Researcher: The target is a bacterial DNA-binding protein, or one domain of it: MSQESFKPSLRMPSAARRGLRLRERFDRGGTQVGVERAHQLADRRELSVADVKSMHSFFARHAVDKDTKTHKWNSDSDPSAGFIAWLLWGGDAGKAWADRKVKALES

The starting design is an antibody Fv: VH: EVQLVESGAEVKKPGSSVKVSCKASGGTFSDYEISWVRQAPGQGLEWMGRIILAIESERYAQKFQGRVTITADESTSTAYMELSSLRSEDTAVYYCARSEQGLPGAGMDYWGQGTTVTVSS VL: QSALTQPASVSGSLGQSVTISCTGTSSDVVSDFIVSWYQQHPGKAPNLMIYDSNRASGVSNRFSGSKSGNTASLTISGLQAEDEADYYCSSLASDASDVFGGGTKLTVL

Backbone model:
């Protein structure tokens, strides 16, 4: 059987770079771990099984943060810290990708 | 090395509130996820809620929704848990615990020493 | 009623191995069932042992975690007296809260 590829999908780099730009501009969102993830995704570097599971866990933990108290989800002009973190991890493209990879690991 | 030091033991009357502090040292406090976990005498661990500073997020267990407030003060590297409308069944040890973002699961790798809160008349 | 079910107690003799189970329902935990394990000695705070089959820093290789379906297992080999403690599993619930199992008391005979 062929080994499952863990290279980021083609739409994930642009989400990660958007997150890095917004984080720099607004000085909020994500942690140093998130910044390192964003660089990995932007460069389309191969992720480990542990990285895939980490991403899946991140999106599961933080989906509720779309219901933001301050600032806005999916806004370049006034992004929430949660939205910026979401982008650092690959955004909706990253979530869809990580969900598929975890499911593939189960089979 | 990360350390979490909690405030001292409290004795409270029913109907009052308690606010427990958790002072962090080591690491970058703004990167922390801080959870509060309690343990009644002879009972198991019970997650109460968390605060994630980097994304300005708070989440509370349904059981405590409306009675618990978790906050943080970055200038003092201190997290707080306030529990209101205390009852005798809130008698427990209250722990703060840190998670690092990106660890699979709820990997709470550093814990405070625990704060005993006793609710009695 | 926890979404994570553990046996109330297990026992084993010095030098033997024991396994503690943690079972979740698929409706109450995330689909890949990522579990962490904590050890707690009397009067002490819990100590992280395992997060998703990885040992936490400083944890003996006598401790290992595994999973199959919606059941995670903590295996302790070469039982020692200091392993006598309470053990808790934890996972992410479907509503994004963290949840603990009810705990398992390990007795070393």
């Amino acid at each position: 059987m062929s080994q499952e590829s863990f290279k980021p999908s083609l739409r994930m780099p642009s989400a990660a770079r958007r997150g890095l730009r917004l984080r720099e501009r607004f000085d909020r969102g994500g942690t140093q771990v998130g910044v390192e993830r964003a660089h990995q995704l932007a460069d389309r570097r191969e992720l480990s099984v542990a990285d895939v599971k980490s991403m899946h866990s991140f999106f599961a933990r933080h989906a509720v943060d779309k219901d933001t108290k301050t600032h806005k989800w999916n806004s370049d002009s006034d992004p929430s810290a949660g939205f910026i973190a979401w982008l650092l991890w690959g955004g909706d493209a990253g979530k869809a990708w990580a969900d598929r990879k975890v499911k593939a690991l189960e089979s | 090395e990360v350390q979490l030091v909690e405030s001292g033991a409290e004795v409270k009357k029913p109907g009052s509130s308690v606010k427990v502090s958790c002072k962090a040292s080591g690491g970058t406090f703004s990167d922390y996820e801080i959870s509060w976990v309690r343990q009644a005498p002879g009972q198991g661990l019970e997650w109460m809620g968390r605060i994630i500073l980097a994304i300005e997020s708070e989440r509370y267990a349904q059981k405590f929704q409306g009675r618990v407030t978790i906050t943080a003060d970055e200038s003092t590297s201190t997290a707080y848990m306030e529990l209101s409308s205390l009852r005798s069944e809130d008698t427990a040890v209250y722990y703060c615990a840190r998670s690092e973002q990106g660890l699979p699961g709820a990997g709470m790798d550093y814990w405070g020493q625990g704060t005993t809160v006793t609710v009695s008349s | 009623q926890s979404a994570l079910t553990q046996p109330a107690s297990v026992s084993g003799s010095l030098g033997q191995s024991v396994t503690i189970s943690c079972t979740g329902t698929s409706s109450d935990v995330v689909s890949d069932f990522i579990v962490s394990w904590y050890q707690q000695h009397p009067g002490k705070a819990p100590n992280l042992m395992i997060y998703d089959s990885n040992r936490a820093s400083g944890v003996s290789n006598r401790f290992s975690g595994s999973k199959s379906g919606n059941t995670a297992s903590l295996t302790i080999s070469g039982l020692q007296a200091e392993d006598e403690a309470d053990y808790y599993c934890s996972s992410l619930a479907s509503d994004a809260s963290d949840v603990f199992g009810g705990g398992t008391k390990l007795t070393v005979l």

Numbering runs sequentially along each chain. How does the antibody sit?

Modeller: Heavy-chain CDR-H2 lies against target His62 and Asp65. Heavy-chain Glu33 and light-chain Asp98 form salt bridges with target Arg61, while light-chain Asp52 pairs with target Lys53. All structures, and every verdict on binding, are computed rather than measured.

Researcher: The first round swaps in heavy-chain R59N and light-chain L92R. What happens?

Modeller: Heavy-chain Arg59 rests on target Val64, and light-chain Leu92 on target Ala60 and Arg61. The pair scores far below the start, with no reliable pose. The new arginine may repel target Arg61.

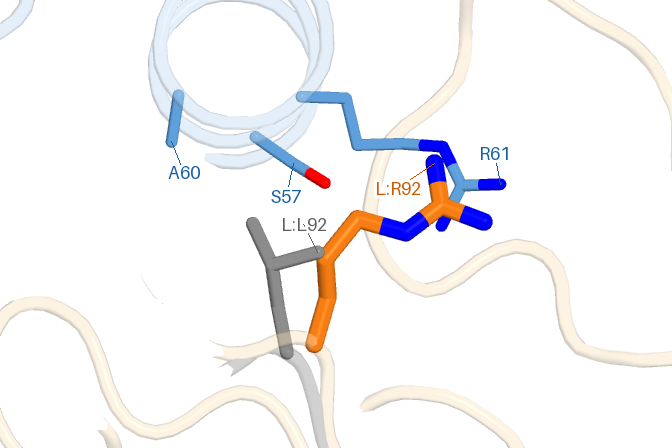
Light-chain L92R, overlaid on the earlier pose, with the old side chain gray, the new orange, and target Ser57, Ala60 and Arg61 blue. Here and below, any dashes link polar atoms that lie close in one sampled model; the text goes by what most predictions agree on, which may be fewer bonds.

Researcher: What about heavy-chain D31R and I52L?

Modeller: Heavy-chain Asp31 touches target Thr31 and hydrogen-bonds to the Gln32 backbone; heavy-chain Ile52 meets target His62. This is predicted to be highly beneficial and becomes the running best. Both new residues only graze the target, but heavy-chain Ile55 gains a backbone hydrogen bond with target Gly82, so the loop may settle better.

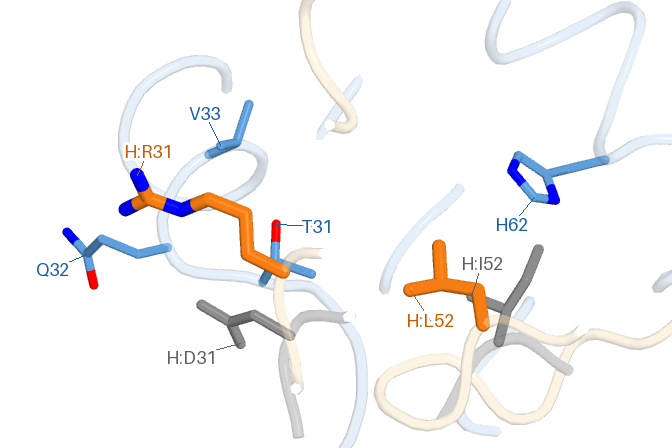
Heavy-chain D31R and I52L beside target Thr31, Gln32, Val33 and His62.

Researcher: From there, heavy-chain R31N with light-chain A96Y?

Modeller: The arginine brushes target Thr31 and Val33, and the alanine sits against target Val64. The result is far inferior by the score. Asparagine contacts target Thr31, while tyrosine lands on target Ala60, perhaps too bulky for alanine's place.

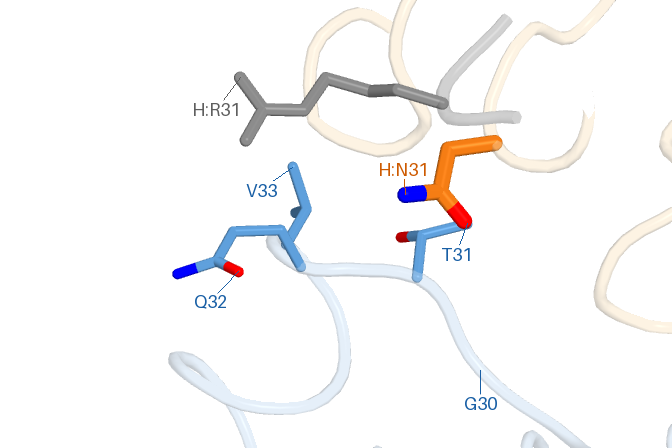
Heavy-chain R31N near target Thr31 and Val33.

Researcher: Heavy-chain S57D with light-chain D98K?

Modeller: The serine hydrogen-bonds to target His62 and Asp65, and the aspartate pairs with target Arg61. The swaps are computed to be very unfavorable, leaving no dependable pose. Each probably brings like charges together.

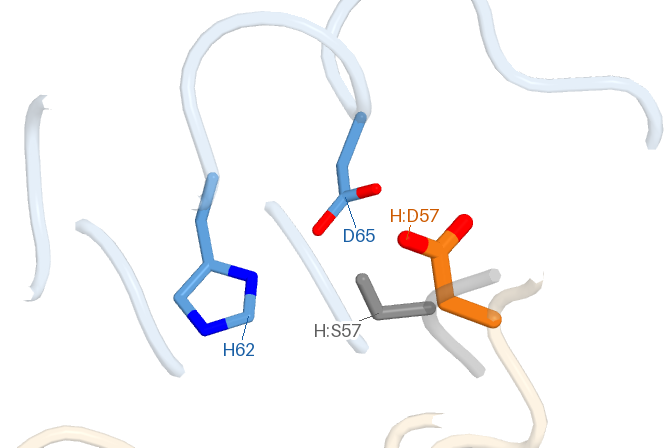
Heavy-chain S57D overlaid on the earlier pose, by target His62 and Asp65.

Researcher: And heavy-chain R50K with S57P?

Modeller: Near that same serine, heavy-chain Arg50 lies against target Arg61 and bonds to its backbone, despite their shared charge. This scores far below the running best, and its placement is uncertain. Proline lacks the hydroxyl, and lysine may not reproduce arginine's bond.

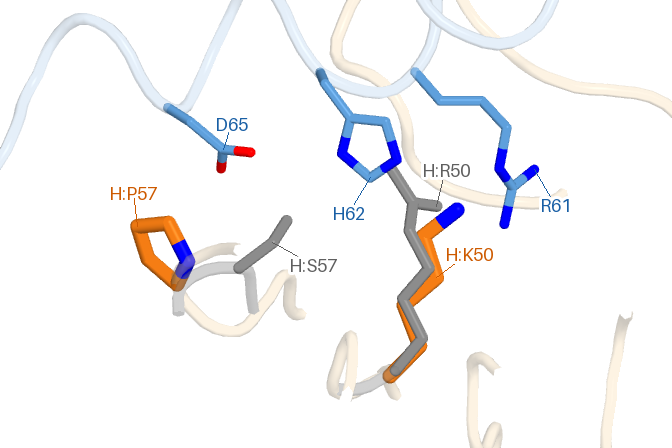
Heavy-chain S57P and R50K overlaid on the earlier pose, by target Arg61, His62 and Asp65.

Researcher: How do heavy-chain R50W and G105Y fare?

Modeller: The arginine holds target Arg61, and the glycine's backbone bonds to target Ser57. The pair is predicted to be strongly deleterious. Tryptophan covers target Arg61 and His62, and tyrosine skims Ser57, but both hydrogen bonds vanish, a plausible cost.

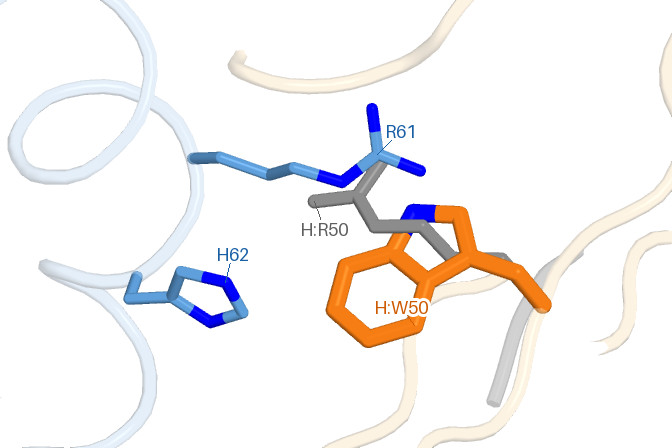
Heavy-chain R50W with target Arg61 and His62.

Researcher: Heavy-chain R59N and P104E, plus light-chain D52Q?

Modeller: The arginine touches target Val64; the proline and aspartate both meet target Lys53. Together the swaps are predicted to be very harmful. No trustworthy pose emerges, though removing the salt bridge to that lysine could contribute.

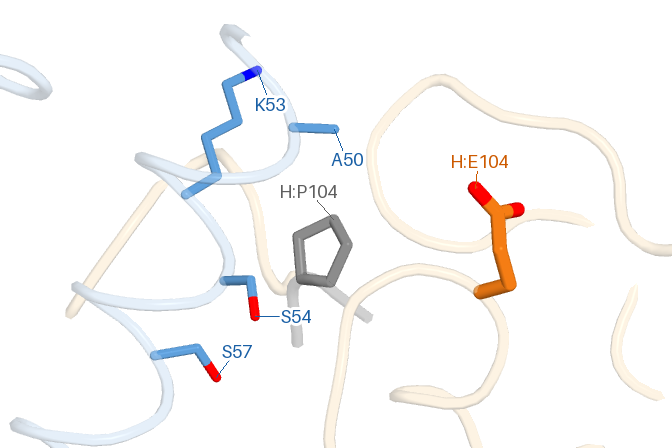
Heavy-chain P104E overlaid on the earlier pose, near target Lys53, Ser54 and Ser57.

Researcher: Heavy-chain G102V with light-chain A96L?

Modeller: The glycine's backbone bonds to target Ser54, and the alanine touches target Val64. This round scores far below the running best, without a convincing pose. Either site may lack room for a larger side chain.

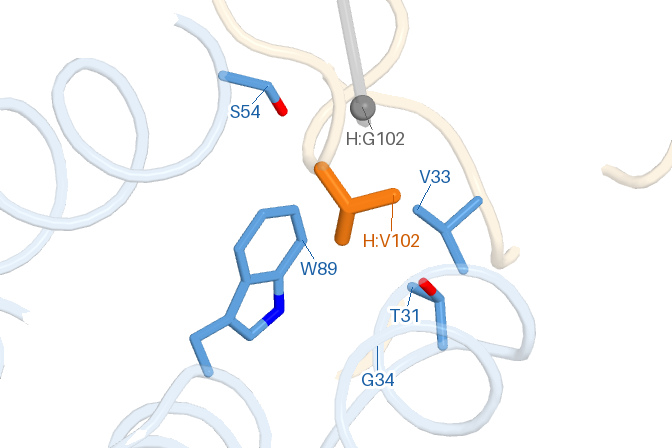
Heavy-chain G102V overlaid on the earlier pose, near target Val33, Ser54 and Trp89.

Researcher: What of heavy-chain R31D with light-chain D32Y and S53T?

Modeller: Heavy-chain Arg31 makes only glancing contact, light-chain Asp32 bonds to target His56, and light-chain Ser53 has no stable partner. The trio is computed to be favorable and is carried forward. The tyrosine bonds to target His56 through its backbone and reaches target Val102, Lys103 and Glu106. The restored aspartate regains target Gln32, while the threonine stays unengaged. The ring's wider coverage may help, but its effect isn't isolated.

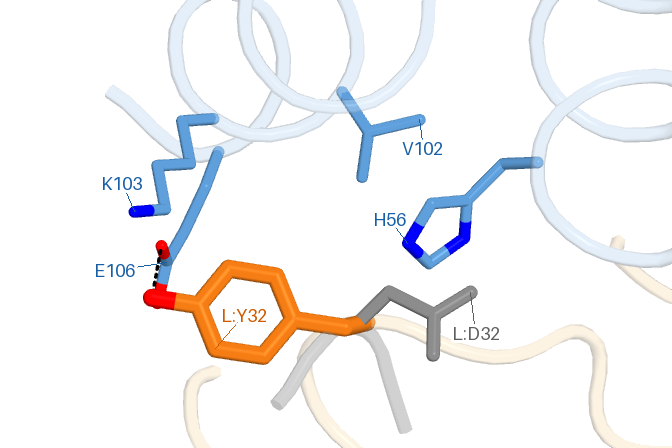
Light-chain D32Y with target His56, Val102, Lys103 and Glu106.

Researcher: Next, heavy-chain P104S and G105L?

Modeller: The proline now lies against target Ser57, Phe58 and Trp89, and the two backbones bond to target Ser54 and Ser57. The change is predicted to be neutral, so the running best stays. Serine disengages and leucine just brushes target Ser54, but heavy-chain Gln101 picks up target Thr31 and Phe58, possibly compensating.

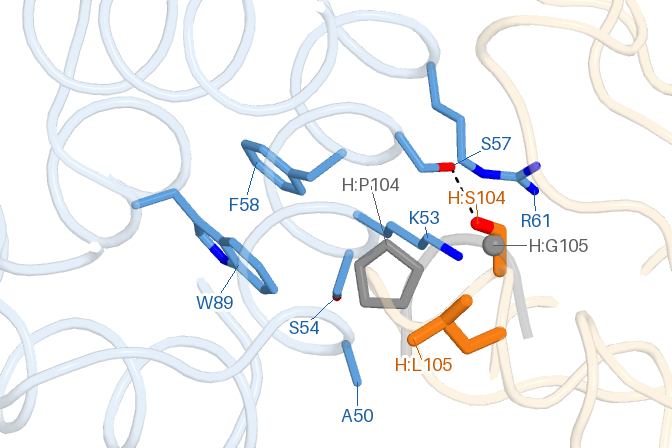
Heavy-chain P104S and G105L near target Ser54, Ser57, Phe58 and Trp89.

Researcher: Heavy-chain R50K with light-chain Y32F?

Modeller: The arginine bonds to target Arg61, and the tyrosine spans target His56 and the Val102 patch. The variant is far inferior by the score. Lysine makes no lasting contact, and phenylalanine only grazes target His56. The arginine's guanidinium, the tyrosine's hydroxyl or both may matter.

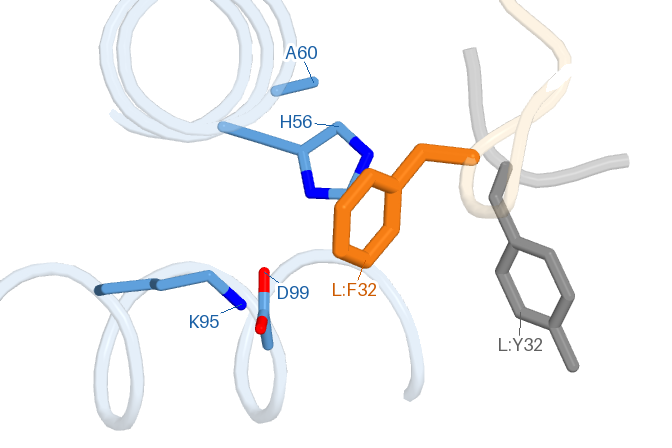
Light-chain Y32F, with the old binder overlaid on the new pose, near target His56 and Ala60.

Researcher: Heavy-chain G105V with light-chain A96M?

Modeller: The glycine bonds to target Ser57, and the alanine nestles against target Arg61 and Val64. This scores below the running best. Valine finds no steady partner, methionine moves to target Ala60, and heavy-chain Pro104 loses packing, which suggests crowding.

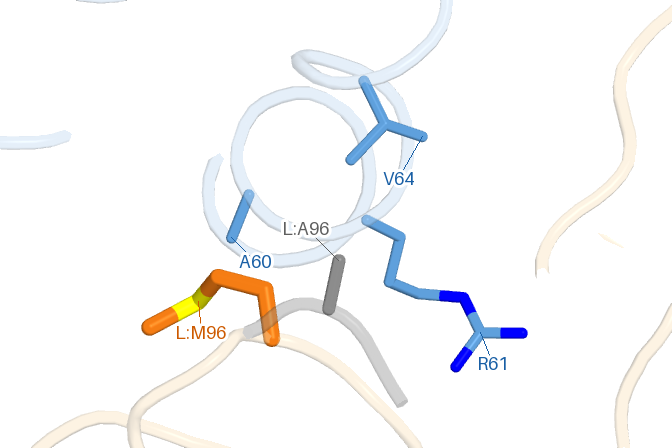
Light-chain A96M beside target Ala60, Arg61 and Val64.

Researcher: Heavy-chain R50K and I55L, with light-chain F33Y?

Modeller: The arginine holds target Arg61; the isoleucine meets target Gly30, His62, Gly82 and Ala85; the phenylalanine touches target His56 and Ala60. The set is computed to be strongly unfavorable. Lysine sits near target Arg61 without bonding, leucine keeps only His62, and tyrosine loses contact. Uncompensated repulsion and lost packing are likely contributors.

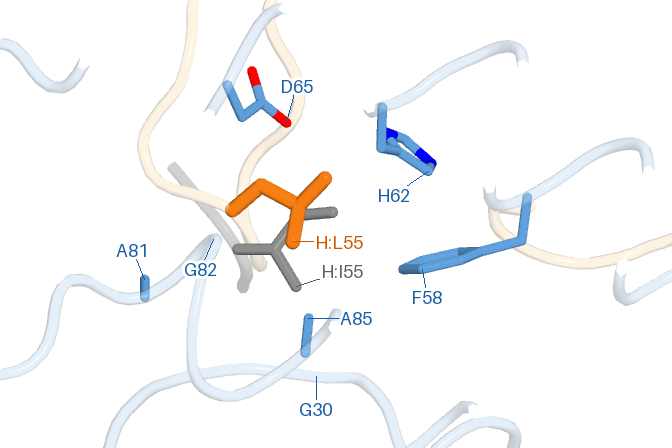
Heavy-chain I55L among target Gly30, His62, Gly82 and Ala85.

Researcher: And light-chain I34A with A93L?

Modeller: The isoleucine touches target Lys53, while the alanine has no consistent contact. The pair is predicted to be helpful and becomes the running best. Neither new residue steadily touches the target, so their contacts don't explain it. Heavy-chain Gln101 regains target Thr31 and Trp89, hinting at an indirect effect.

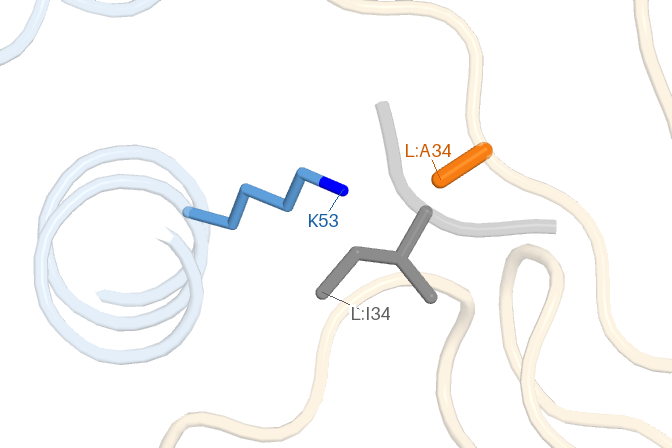
Light-chain I34A beside target Lys53.

Researcher: Heavy-chain D31T and A54N, with light-chain L92R?

Modeller: The aspartate and alanine bond to the backbone of target Gln32 and Gly29, respectively, and the leucine covers target Ala60 and Arg61. This is predicted to be highly deleterious, with no reliable placement. Repulsion from target Arg61 is again a suspect.

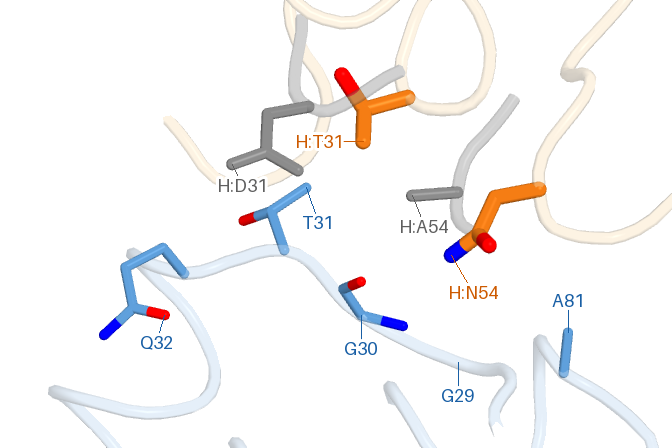
Heavy-chain A54N and D31T overlaid on the earlier pose, near target Gly29, Thr31 and Gln32.

Researcher: Heavy-chain A54S and E56L, with light-chain D52Q?

Modeller: The alanine bonds to target Gly29, the glutamate rests on target Ala81, and the aspartate pairs with target Lys53. The variant scores far below the running best. The pose shifts: serine skims the target, leucine loses contact, and glutamine touches target Lys53 without a salt bridge, which may account for part of the drop.

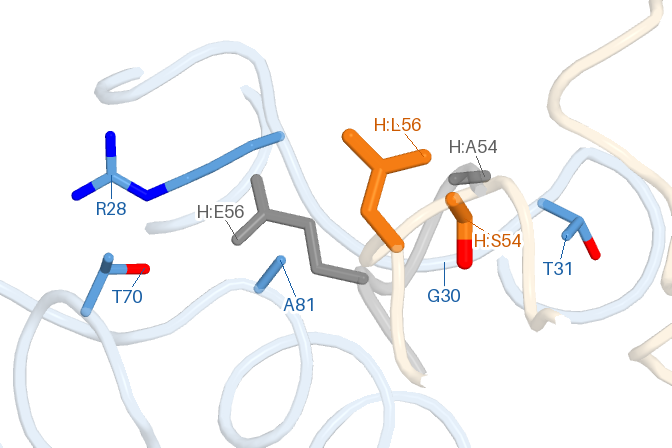
Heavy-chain A54S and E56L near target Gly30, Thr31 and Ala81.

Researcher: Which design comes out best overall?

Modeller: The one carrying heavy-chain I52L and light-chain D32Y, I34A, S53T and A93L. It scores far above the start, with a confidently predicted interface: VH: EVQLVESGAEVKKPGSSVKVSCKASGGTFSDYEISWVRQAPGQGLEWMGRILLAIESERYAQKFQGRVTITADESTSTAYMELSSLRSEDTAVYYCARSEQGLPGAGMDYWGQGTTVTVSS VL: QSALTQPASVSGSLGQSVTISCTGTSSDVVSYFAVSWYQQHPGKAPNLMIYDTNRASGVSNRFSGSKSGNTASLTISGLQAEDEADYYCSSLLSDASDVFGGGTKLTVL

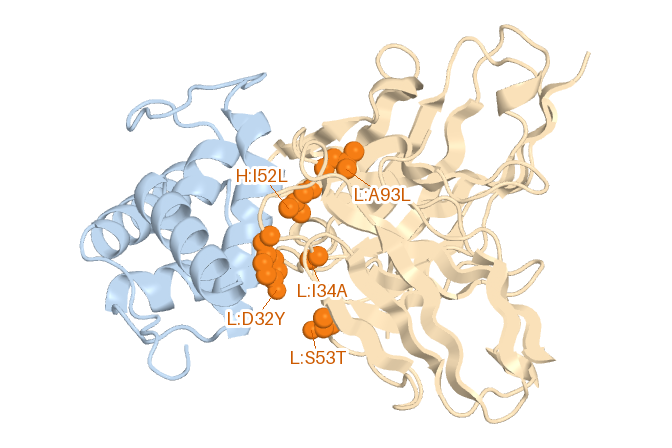
The final complex, target pale blue and binder pale orange, with side chains that differ from the start as orange spheres.

Researcher: So what does this target want?

Modeller: The swaps come in groups, so individual preferences are inferences. The predictions favor acids facing the target's basic residues: heavy-chain Glu33 and light-chain Asp98 at Arg61, light-chain Asp52 at Lys53, and heavy-chain Glu58 at Lys69. Heavy-chain Arg50 is an exception worth keeping, apparently for its bond to the target backbone.

For packing, they favor light-chain Tyr32 between target His56 and Val102, light-chain Leu92 on target Ala60, and heavy-chain Ile55 on target His62, with heavy-chain Leu52 and the hydrogen-bonding Ser57 in the same loop. Small residues seem to suit light-chain position 96 and heavy-chain positions 54 and 102, whereas heavy-chain 104 and 105 tolerate some change. The predictions disfavor bulk at light-chain 96, added positive charge beside target Arg61, and an acid facing target Asp65.